Client: Which surface of acyl carrier protein, from Nocardioides sp., does this 94-residue minibinder cover? The target sequence, possibly one domain of the protein, is: MTDLTVKERIRAILADHAKLGTDATALSDTDDLYSAGMTSHASVTVMLACEDEWDIEFPQQMLKKSTFSSVGAIAEALAELEITDESVAS
The starting binder is: SFEDIEERRRELRKTAAHLLMVAYWGLVEMGKPEDEEAMRRLLYYKEKLKAAPIEDVEEVVREVIELVEEILRKNDFDGELRRLPERMLDRLKN

This is the structural model for those sequences.
Amino acid sequence: MTDLTVKERIRAILADHAKLGTDATALSDTDDLYSAGMTSHASVTVMLACEDEWDIEFPQQMLKKSTFSSVGAIAEALAELEITDESVAS
Amino acid sequence: SFEDIEERRRELRKTAAHLLMVAYWGLVEMGKPEDEEAMRRLLYYKEKLKAAPIEDVEEVVREVIELVEEILRKNDFDGELRRLPERMLDRLKN
Repeated sequence: MTDLTVKERIRAILADHAKLGTDATALSDTDDLYSAGMTSHASVTVMLACEDEWDIEFPQQMLKKSTFSSVGAIAEALAELEITDESVAS
Repeated sequence: SFEDIEERRRELRKTAAHLLMVAYWGLVEMGKPEDEEAMRRLLYYKEKLKAAPIEDVEEVVREVIELVEEILRKNDFDGELRRLPERMLDRLKN
């Protein structure tokens, strides 16, 4: 059981920053965010918001559009940086 | 006041970091990731800006402004790819 899971926090960031024309909570984990309306500019804002949220710095190989293409892709990138539901206490 | 100065510096840091990555994405969108020097300098400043002590932020931001202006001069950005970083540069310069 998880309250404020990593994916829930990702969805909150997307709601605030991705400039989607639709309800971000209605997106599946695999829905393509660019097809849903997230621009390249908005993806930069989402990336920076993620760095602030978890106090991390994405390495250069993750600084590409595919990293931020879906809730699942973002969660996978964070998991590679050891940000998972098990590792986040708060 | 002192608190106003530090808050402005934190906002400058965030805006400049955003500008660096807008320029980075812009080069990628134009199909120019092979401009390795520009890409490397953008990422160098992203790191430098995050690591900078709060009292150094204004100087690092000046360096970021110069880099992004150089990139915009050397490349044929148009439309929103040019207008957005230009607006951000104006905000940083006050």

Consultant: Mainly one target helix, from S40 to E51, plus the nearby stretch from E57 to F68. It is a mixed surface: V44, M47, L48 and L63 are greasy, E51 and E57 are acidic, and K64 and K65 are basic. The binder's helix 1 supplies most of the contacts, through H18, M21, Y24, W25 and E29. Helix 2 adds L43, K46 and E47, and helix 4 adds L84. All structures and binding effects discussed here are computed, not measured.

Client: Round 1 starts from that design. How is binding affected by H18F plus E29D, both on helix 1?

Consultant: Negatively, by prediction, so the starting design remains the current lead. H18 packs on the target's H41, V44, T45 and L48 and hydrogen-bonds to T45, while E29 hydrogen-bonds to S40 and pairs its charge with K65. Phenylalanine can't hydrogen-bond through its side chain, and aspartate is a shorter acid. Neither new residue gets a dependable modelled position, though, so the contacts don't show which edit is responsible.

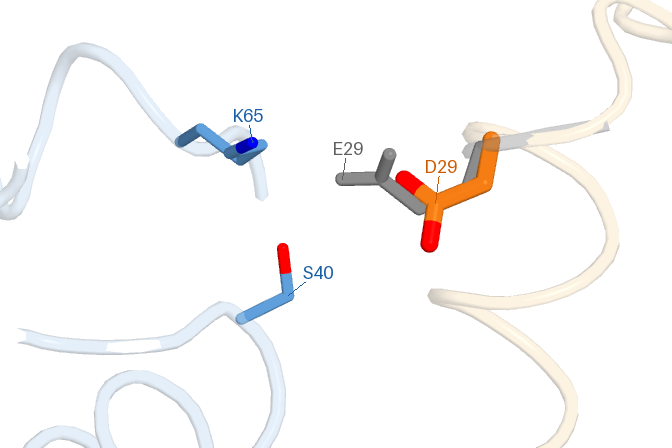
E29D beside the target's S40 and K65, with the old side chain gray, the new one orange, target residues blue, and the variant laid onto the earlier pose. In every panel, a dashed line is a polar contact in that particular model; some don't hold up in repeat predictions, and the text doesn't count them.

Client: Round 2: tell me what K14N and Y24H, also on helix 1, do to affinity for the target.

Consultant: They're predicted to lower it, and the current lead stays. K14 has no steady target contact, whereas Y24 packs on the target's L63. Histidine is smaller and more polar than tyrosine, so it is probably a poorer partner for that greasy residue. The new placements are uncertain, and the paired edits can't prove the point.

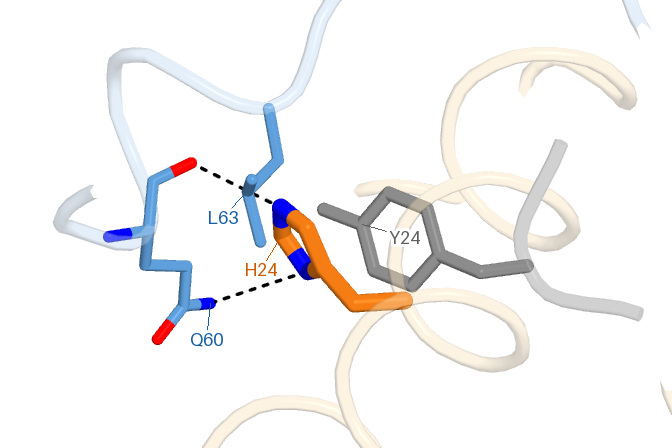
Y24H, with the target's Q60 and L63.

Client: Round 3: characterise the binding outcome of E29L alone.

Consultant: Essentially unchanged binding, as modelled, so the edit isn't carried forward. L29 still packs on the target's S40 and K65 but loses E29's hydrogen bond and salt bridge. The binder also shifts: K14 gains a salt bridge with D52 and V22 packs on V44 and L48, while M21 lets go of V44 and M47, and W25 of K65. Those gains and losses may roughly cancel.

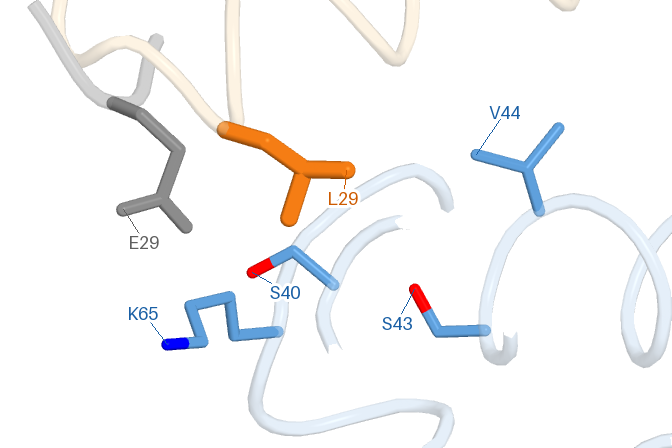
E29L, with the target's S40, S43, V44 and K65.

Client: Round 4: how is binding affected by M21L together with W25E?

Consultant: Very negatively, the predictions say, and the current lead is kept. On helix 1, M21 packs on the target's V44, M47 and L63. W25 packs on V44, L63, K64 and K65 and hydrogen-bonds to S43. Glutamate brings a charge and no aromatic ring, which probably suits V44 and L63 badly. Still, neither replacement is placed with confidence, and M21L may share the blame.

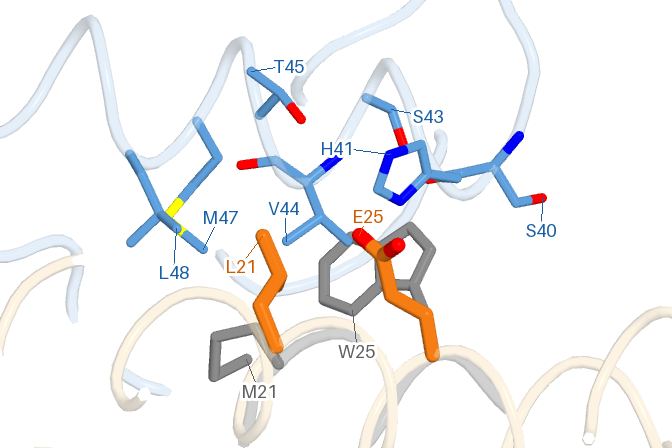
W25E and M21L laid onto the earlier pose, with target residues S40, H41, S43, V44, T45, M47 and L48.

Client: Round 5: what does H18F do to affinity when L84Y, on helix 4, comes with it?

Consultant: The pair is predicted to leave it about the same, so neither edit is kept. F18 holds on to the target's L48 but gives up H41, V44 and T45, including the hydrogen bond to T45. Y84 packs on H41 just as L84 does, and V22 now reaches H41 too. That extra contact may offset part of the loss.

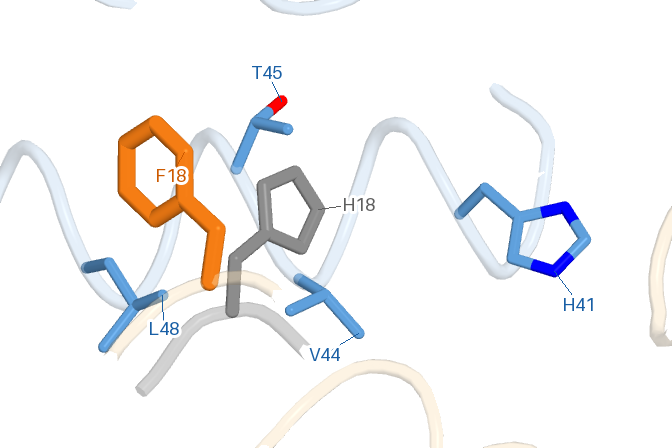
H18F, with the target's H41, V44, T45 and L48.

Client: Round 6: characterise the binding outcome of V22L on helix 1 with K46V on helix 2.

Consultant: Impaired binding, in the model's estimate, and the current lead doesn't change. V22 makes only light contact with the target's H41 and V44, but K46 forms a salt bridge with E51. Valine has no charge to offer that acid, so K46V is the likelier culprit. With no trustworthy position for either new side chain, that stays a suspicion.

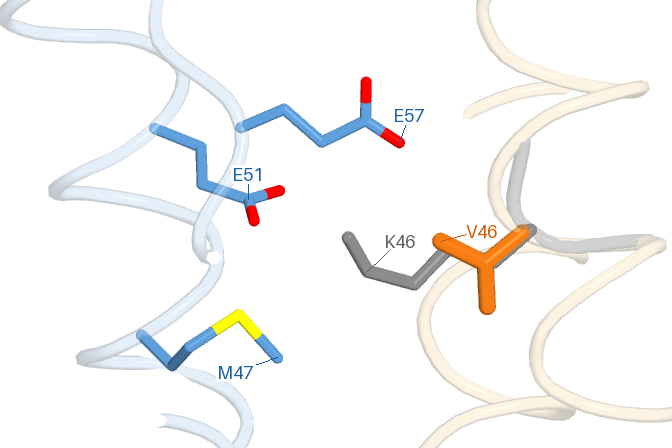
K46V laid onto the earlier pose, with the target's M47, E51 and E57.

Client: Round 7: how is binding affected by A17M on helix 1 and L43Q on helix 2?

Consultant: Negatively, according to the predictions, so both edits are dropped. A17 only grazes the target's L48, while L43 packs on Q60 and L63. Glutamine is more polar than leucine and probably a weaker match for L63. The modelled interface is too uncertain to separate that from any effect of the bulkier M17.

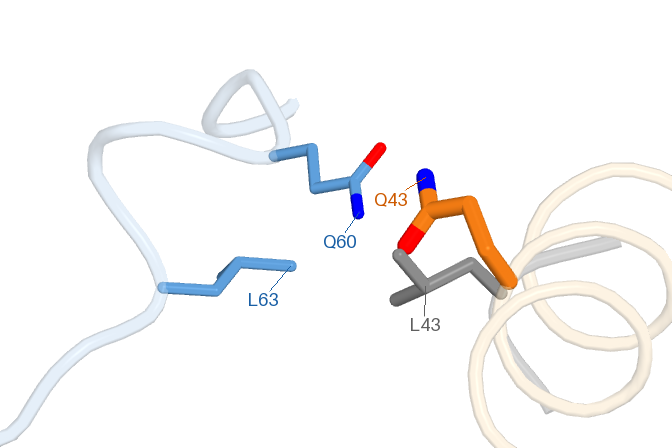
L43Q laid onto the earlier pose, with the target's Q60 and L63.

Client: Round 8: what does E29A do to affinity?

Consultant: It's predicted to leave it roughly where it was, and the current lead stands. A29 packs on the target's S40 and hydrogen-bonds to it through its own backbone, but contact with K65 is gone. In the shifted pose Y24 gains Q60, while H18 loses L48 and M21 loses V44 and M47. As with E29L, the acid's charge seems dispensable here.

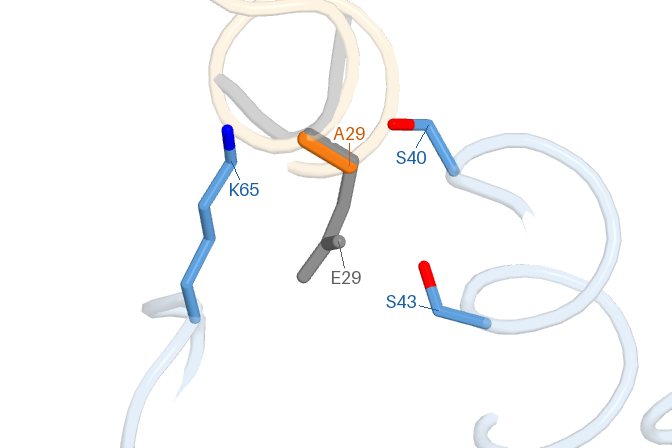
E29A, with the old binder laid onto the new pose beside the target's S40, S43 and K65.

Client: Round 9: characterise the binding outcome of W25F.

Consultant: Improved binding, by prediction, and W25F joins the current lead. F25 still packs on the target's V44, L63 and K64, but the hydrogen bond to S43 and the packing on K65 disappear, as does M21's contact with V44. The contact list is shorter, so it doesn't explain the gain. Perhaps a smaller aromatic ring simply fits this patch better.

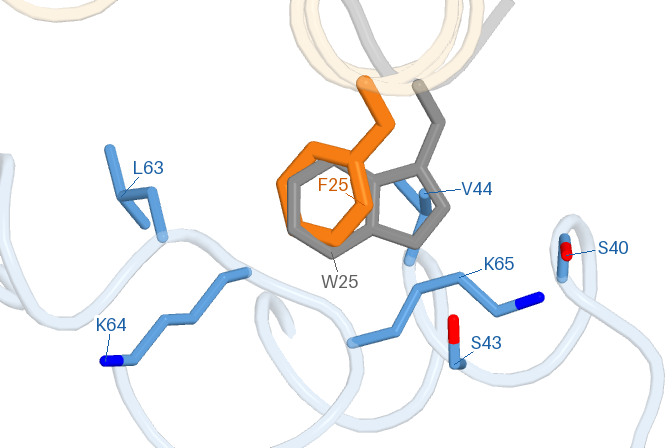
W25F, with the target's S40, S43, V44, L63, K64 and K65.

Client: Round 10 builds on W25F. How is binding affected by V22L with L84V?

Consultant: Positively, the model suggests, and both edits are carried forward. L22 now packs firmly on the target's H41 and V44, where V22 had only brushed them, and V84 keeps L84's contact with H41. Leucine's larger side chain probably helps it fill that spot. The two edits arrive together, so neither can claim the gain alone.

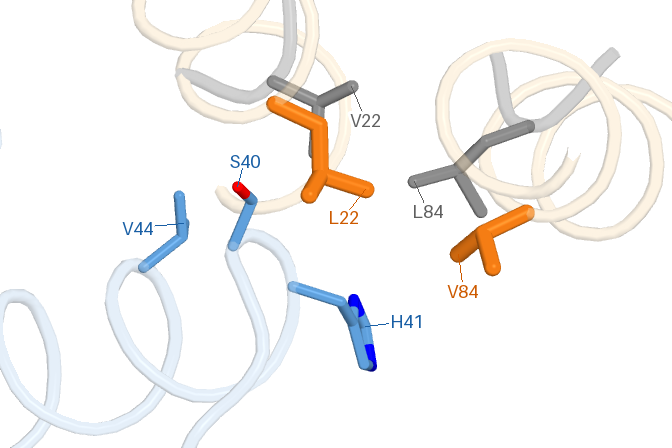
V22L and L84V, with the target's S40, H41 and V44.

Client: Round 11: what does K46V do to affinity on its own?

Consultant: It's predicted to lower it sharply, so K46 stays. In the current lead, K46 forms salt bridges with both E51 and E57 of the target, and V46 has no steady contact at all. The likely reason is the lost positive charge opposite two acids. Here no second edit clouds the reading.

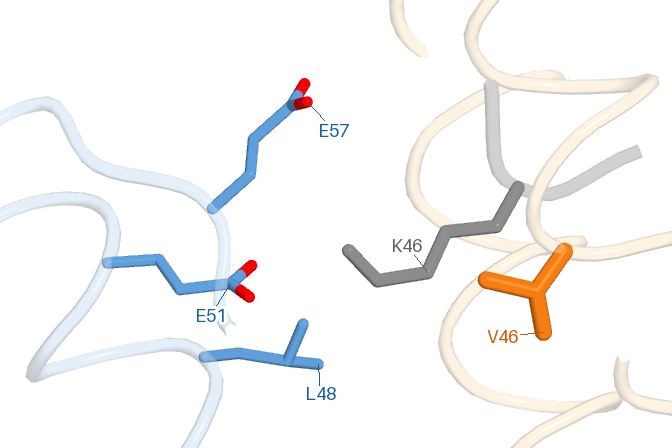
K46V, with the target's L48, E51 and E57.

Client: Round 12: characterise the binding outcome of M21F on helix 1 plus E47V on helix 2.

Consultant: Badly impaired binding, as computed, and the current lead is unchanged. M21 packs on the target's V44, M47 and L63, while E47 sits near E57, a like charge. Removing that repulsion might be expected to help, so suspicion falls on the bulkier, more rigid F21. Neither new side chain is placed reliably, so the cause stays open.

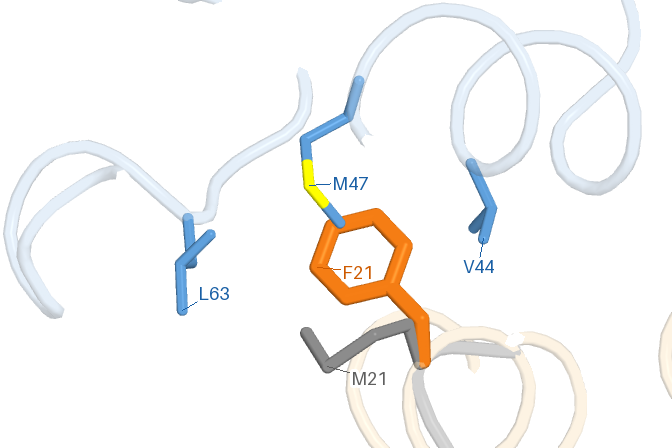
M21F laid onto the earlier pose, with the target's V44, M47 and L63.

Client: Round 13: how is binding affected by Y24A?

Consultant: Negatively, in the predictions, so Y24 is retained. Alanine is too small to replace tyrosine's packing on the target's L63, and A24 has no steady contact. Elsewhere V28 packs on K64, M39 packs on Q60, and K50 forms a salt bridge with E57. Those additions apparently don't make up for the lost aromatic side chain.

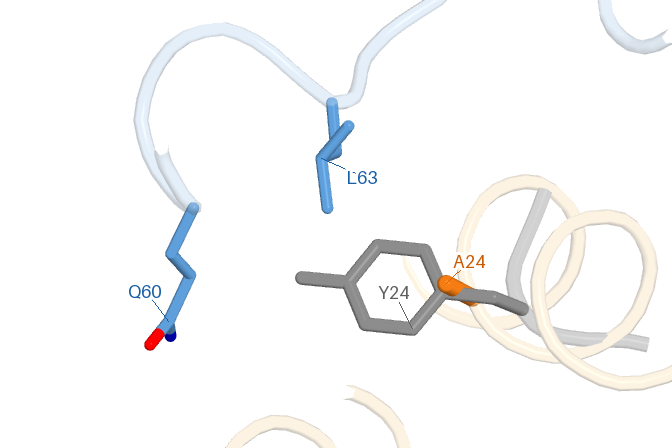
Y24A, with the target's Q60 and L63.

Client: Round 14: what does H18E do to affinity?

Consultant: It's predicted to raise it by a large margin, and H18E enters the current lead. H18 by now packs only on the target's L48, whereas E18 hydrogen-bonds to H41. L22 also gains packing on S40, though E29 loses its hydrogen bond there. An acid is plausibly a good polar partner for the target's histidine.

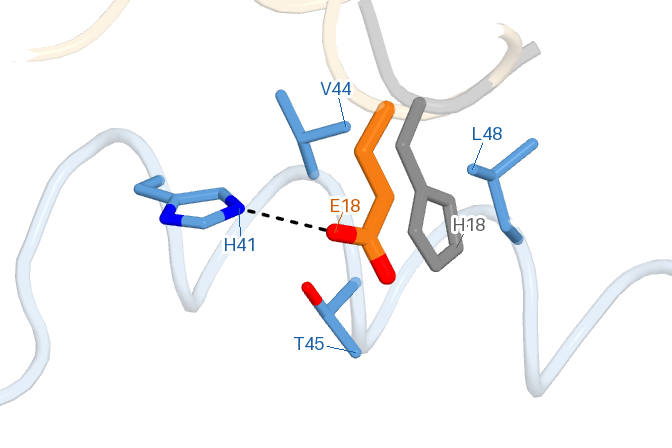
H18E, with the target's H41, V44, T45 and L48.

Client: Round 15: characterise the binding outcome of I65V, on helix 3.

Consultant: Virtually unchanged binding, by the model's reckoning, so I65 stays. Neither isoleucine nor valine has a steady target contact here. The swap is also a small one between greasy side chains, which probably explains why so little happens.

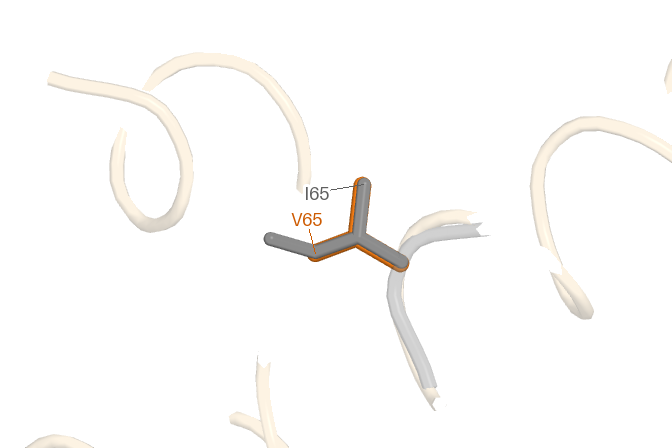
I65V, with no target residue close enough to be drawn.

Client: Round 16: how is binding affected by A17L on helix 1 and K74E on helix 3?

Consultant: Positively, as predicted, and both edits join the current lead. Their own contacts don't explain it: L17 still only skims the target's L48, and E74 touches nothing steadily. Elsewhere, E18 packs on T45 and E34's backbone hydrogen-bonds to Q60, while E29 packs on K65 but loses its salt bridge. The gain belongs to the pair, with its source unclear.

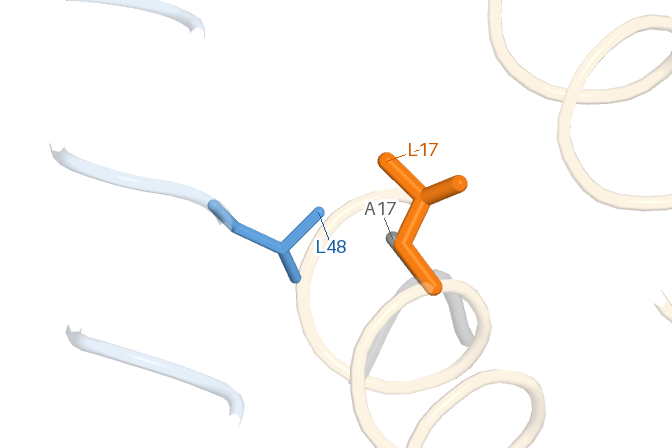
A17L, with the target's L48.

Client: Round 17: what do E18I and F25D do to affinity?

Consultant: Together they're predicted to lower it drastically, so neither is adopted. E18 hydrogen-bonds to the target's H41 and packs on V44 and T45. F25 packs on S43, V44, L63, K64, K65 and F68. Isoleucine can't make that side-chain hydrogen bond, and aspartate puts a charge where an aromatic ring had packed. Either change could plausibly hurt, but the uncertain model can't divide the damage.

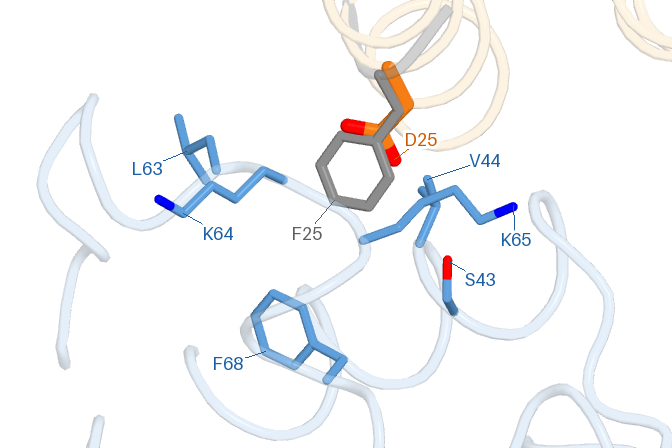
F25D laid onto the earlier pose, with the target's S43, V44, L63, K64, K65 and F68.

Client: Which design ends up best?

Consultant: The one from round 16, carrying A17L, H18E, V22L, W25F, K74E and L84V. It is predicted to bind far better than the starting design.
Its sequence is: SFEDIEERRRELRKTALELLMLAYFGLVEMGKPEDEEAMRRLLYYKEKLKAAPIEDVEEVVREVIELVEEILRENDFDGELRRVPERMLDRLKN

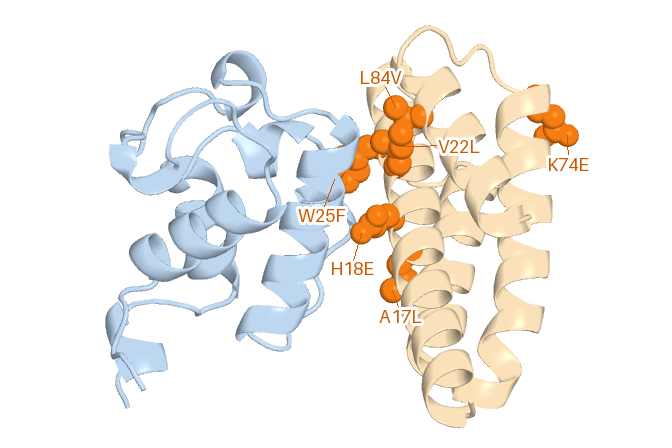
The whole final complex, target pale blue and binder pale orange, with the side chains that differ from the start as orange spheres.

Client: What does this target want from a binder?

Consultant: The predictions favor a helix 1 that matches the target's mixed surface. Position 24 wants tyrosine, against L63 and Q60; alanine alone is worse, and histidine falls in a losing pair. Position 25 favors an aromatic, phenylalanine over tryptophan. Avoid acids there, although both were tested alongside other edits. Glutamate suits position 18, facing H41.

On helix 2, keep a positive charge at 46 for E51 and E57: valine there is the clearest single loss. Greasy side chains look sensible at 21, 22 and 43, with methionine, leucine and leucine in the best design, but the evidence comes only from paired edits.

Other positions are more forgiving. Leucine or alanine at 29 changes little, and leucine, tyrosine and valine at 84 all keep contact with H41. Valine for isoleucine at 65, away from the interface, is neutral. The benefit of A17L with K74E is best treated as a pair effect that the contacts leave unexplained.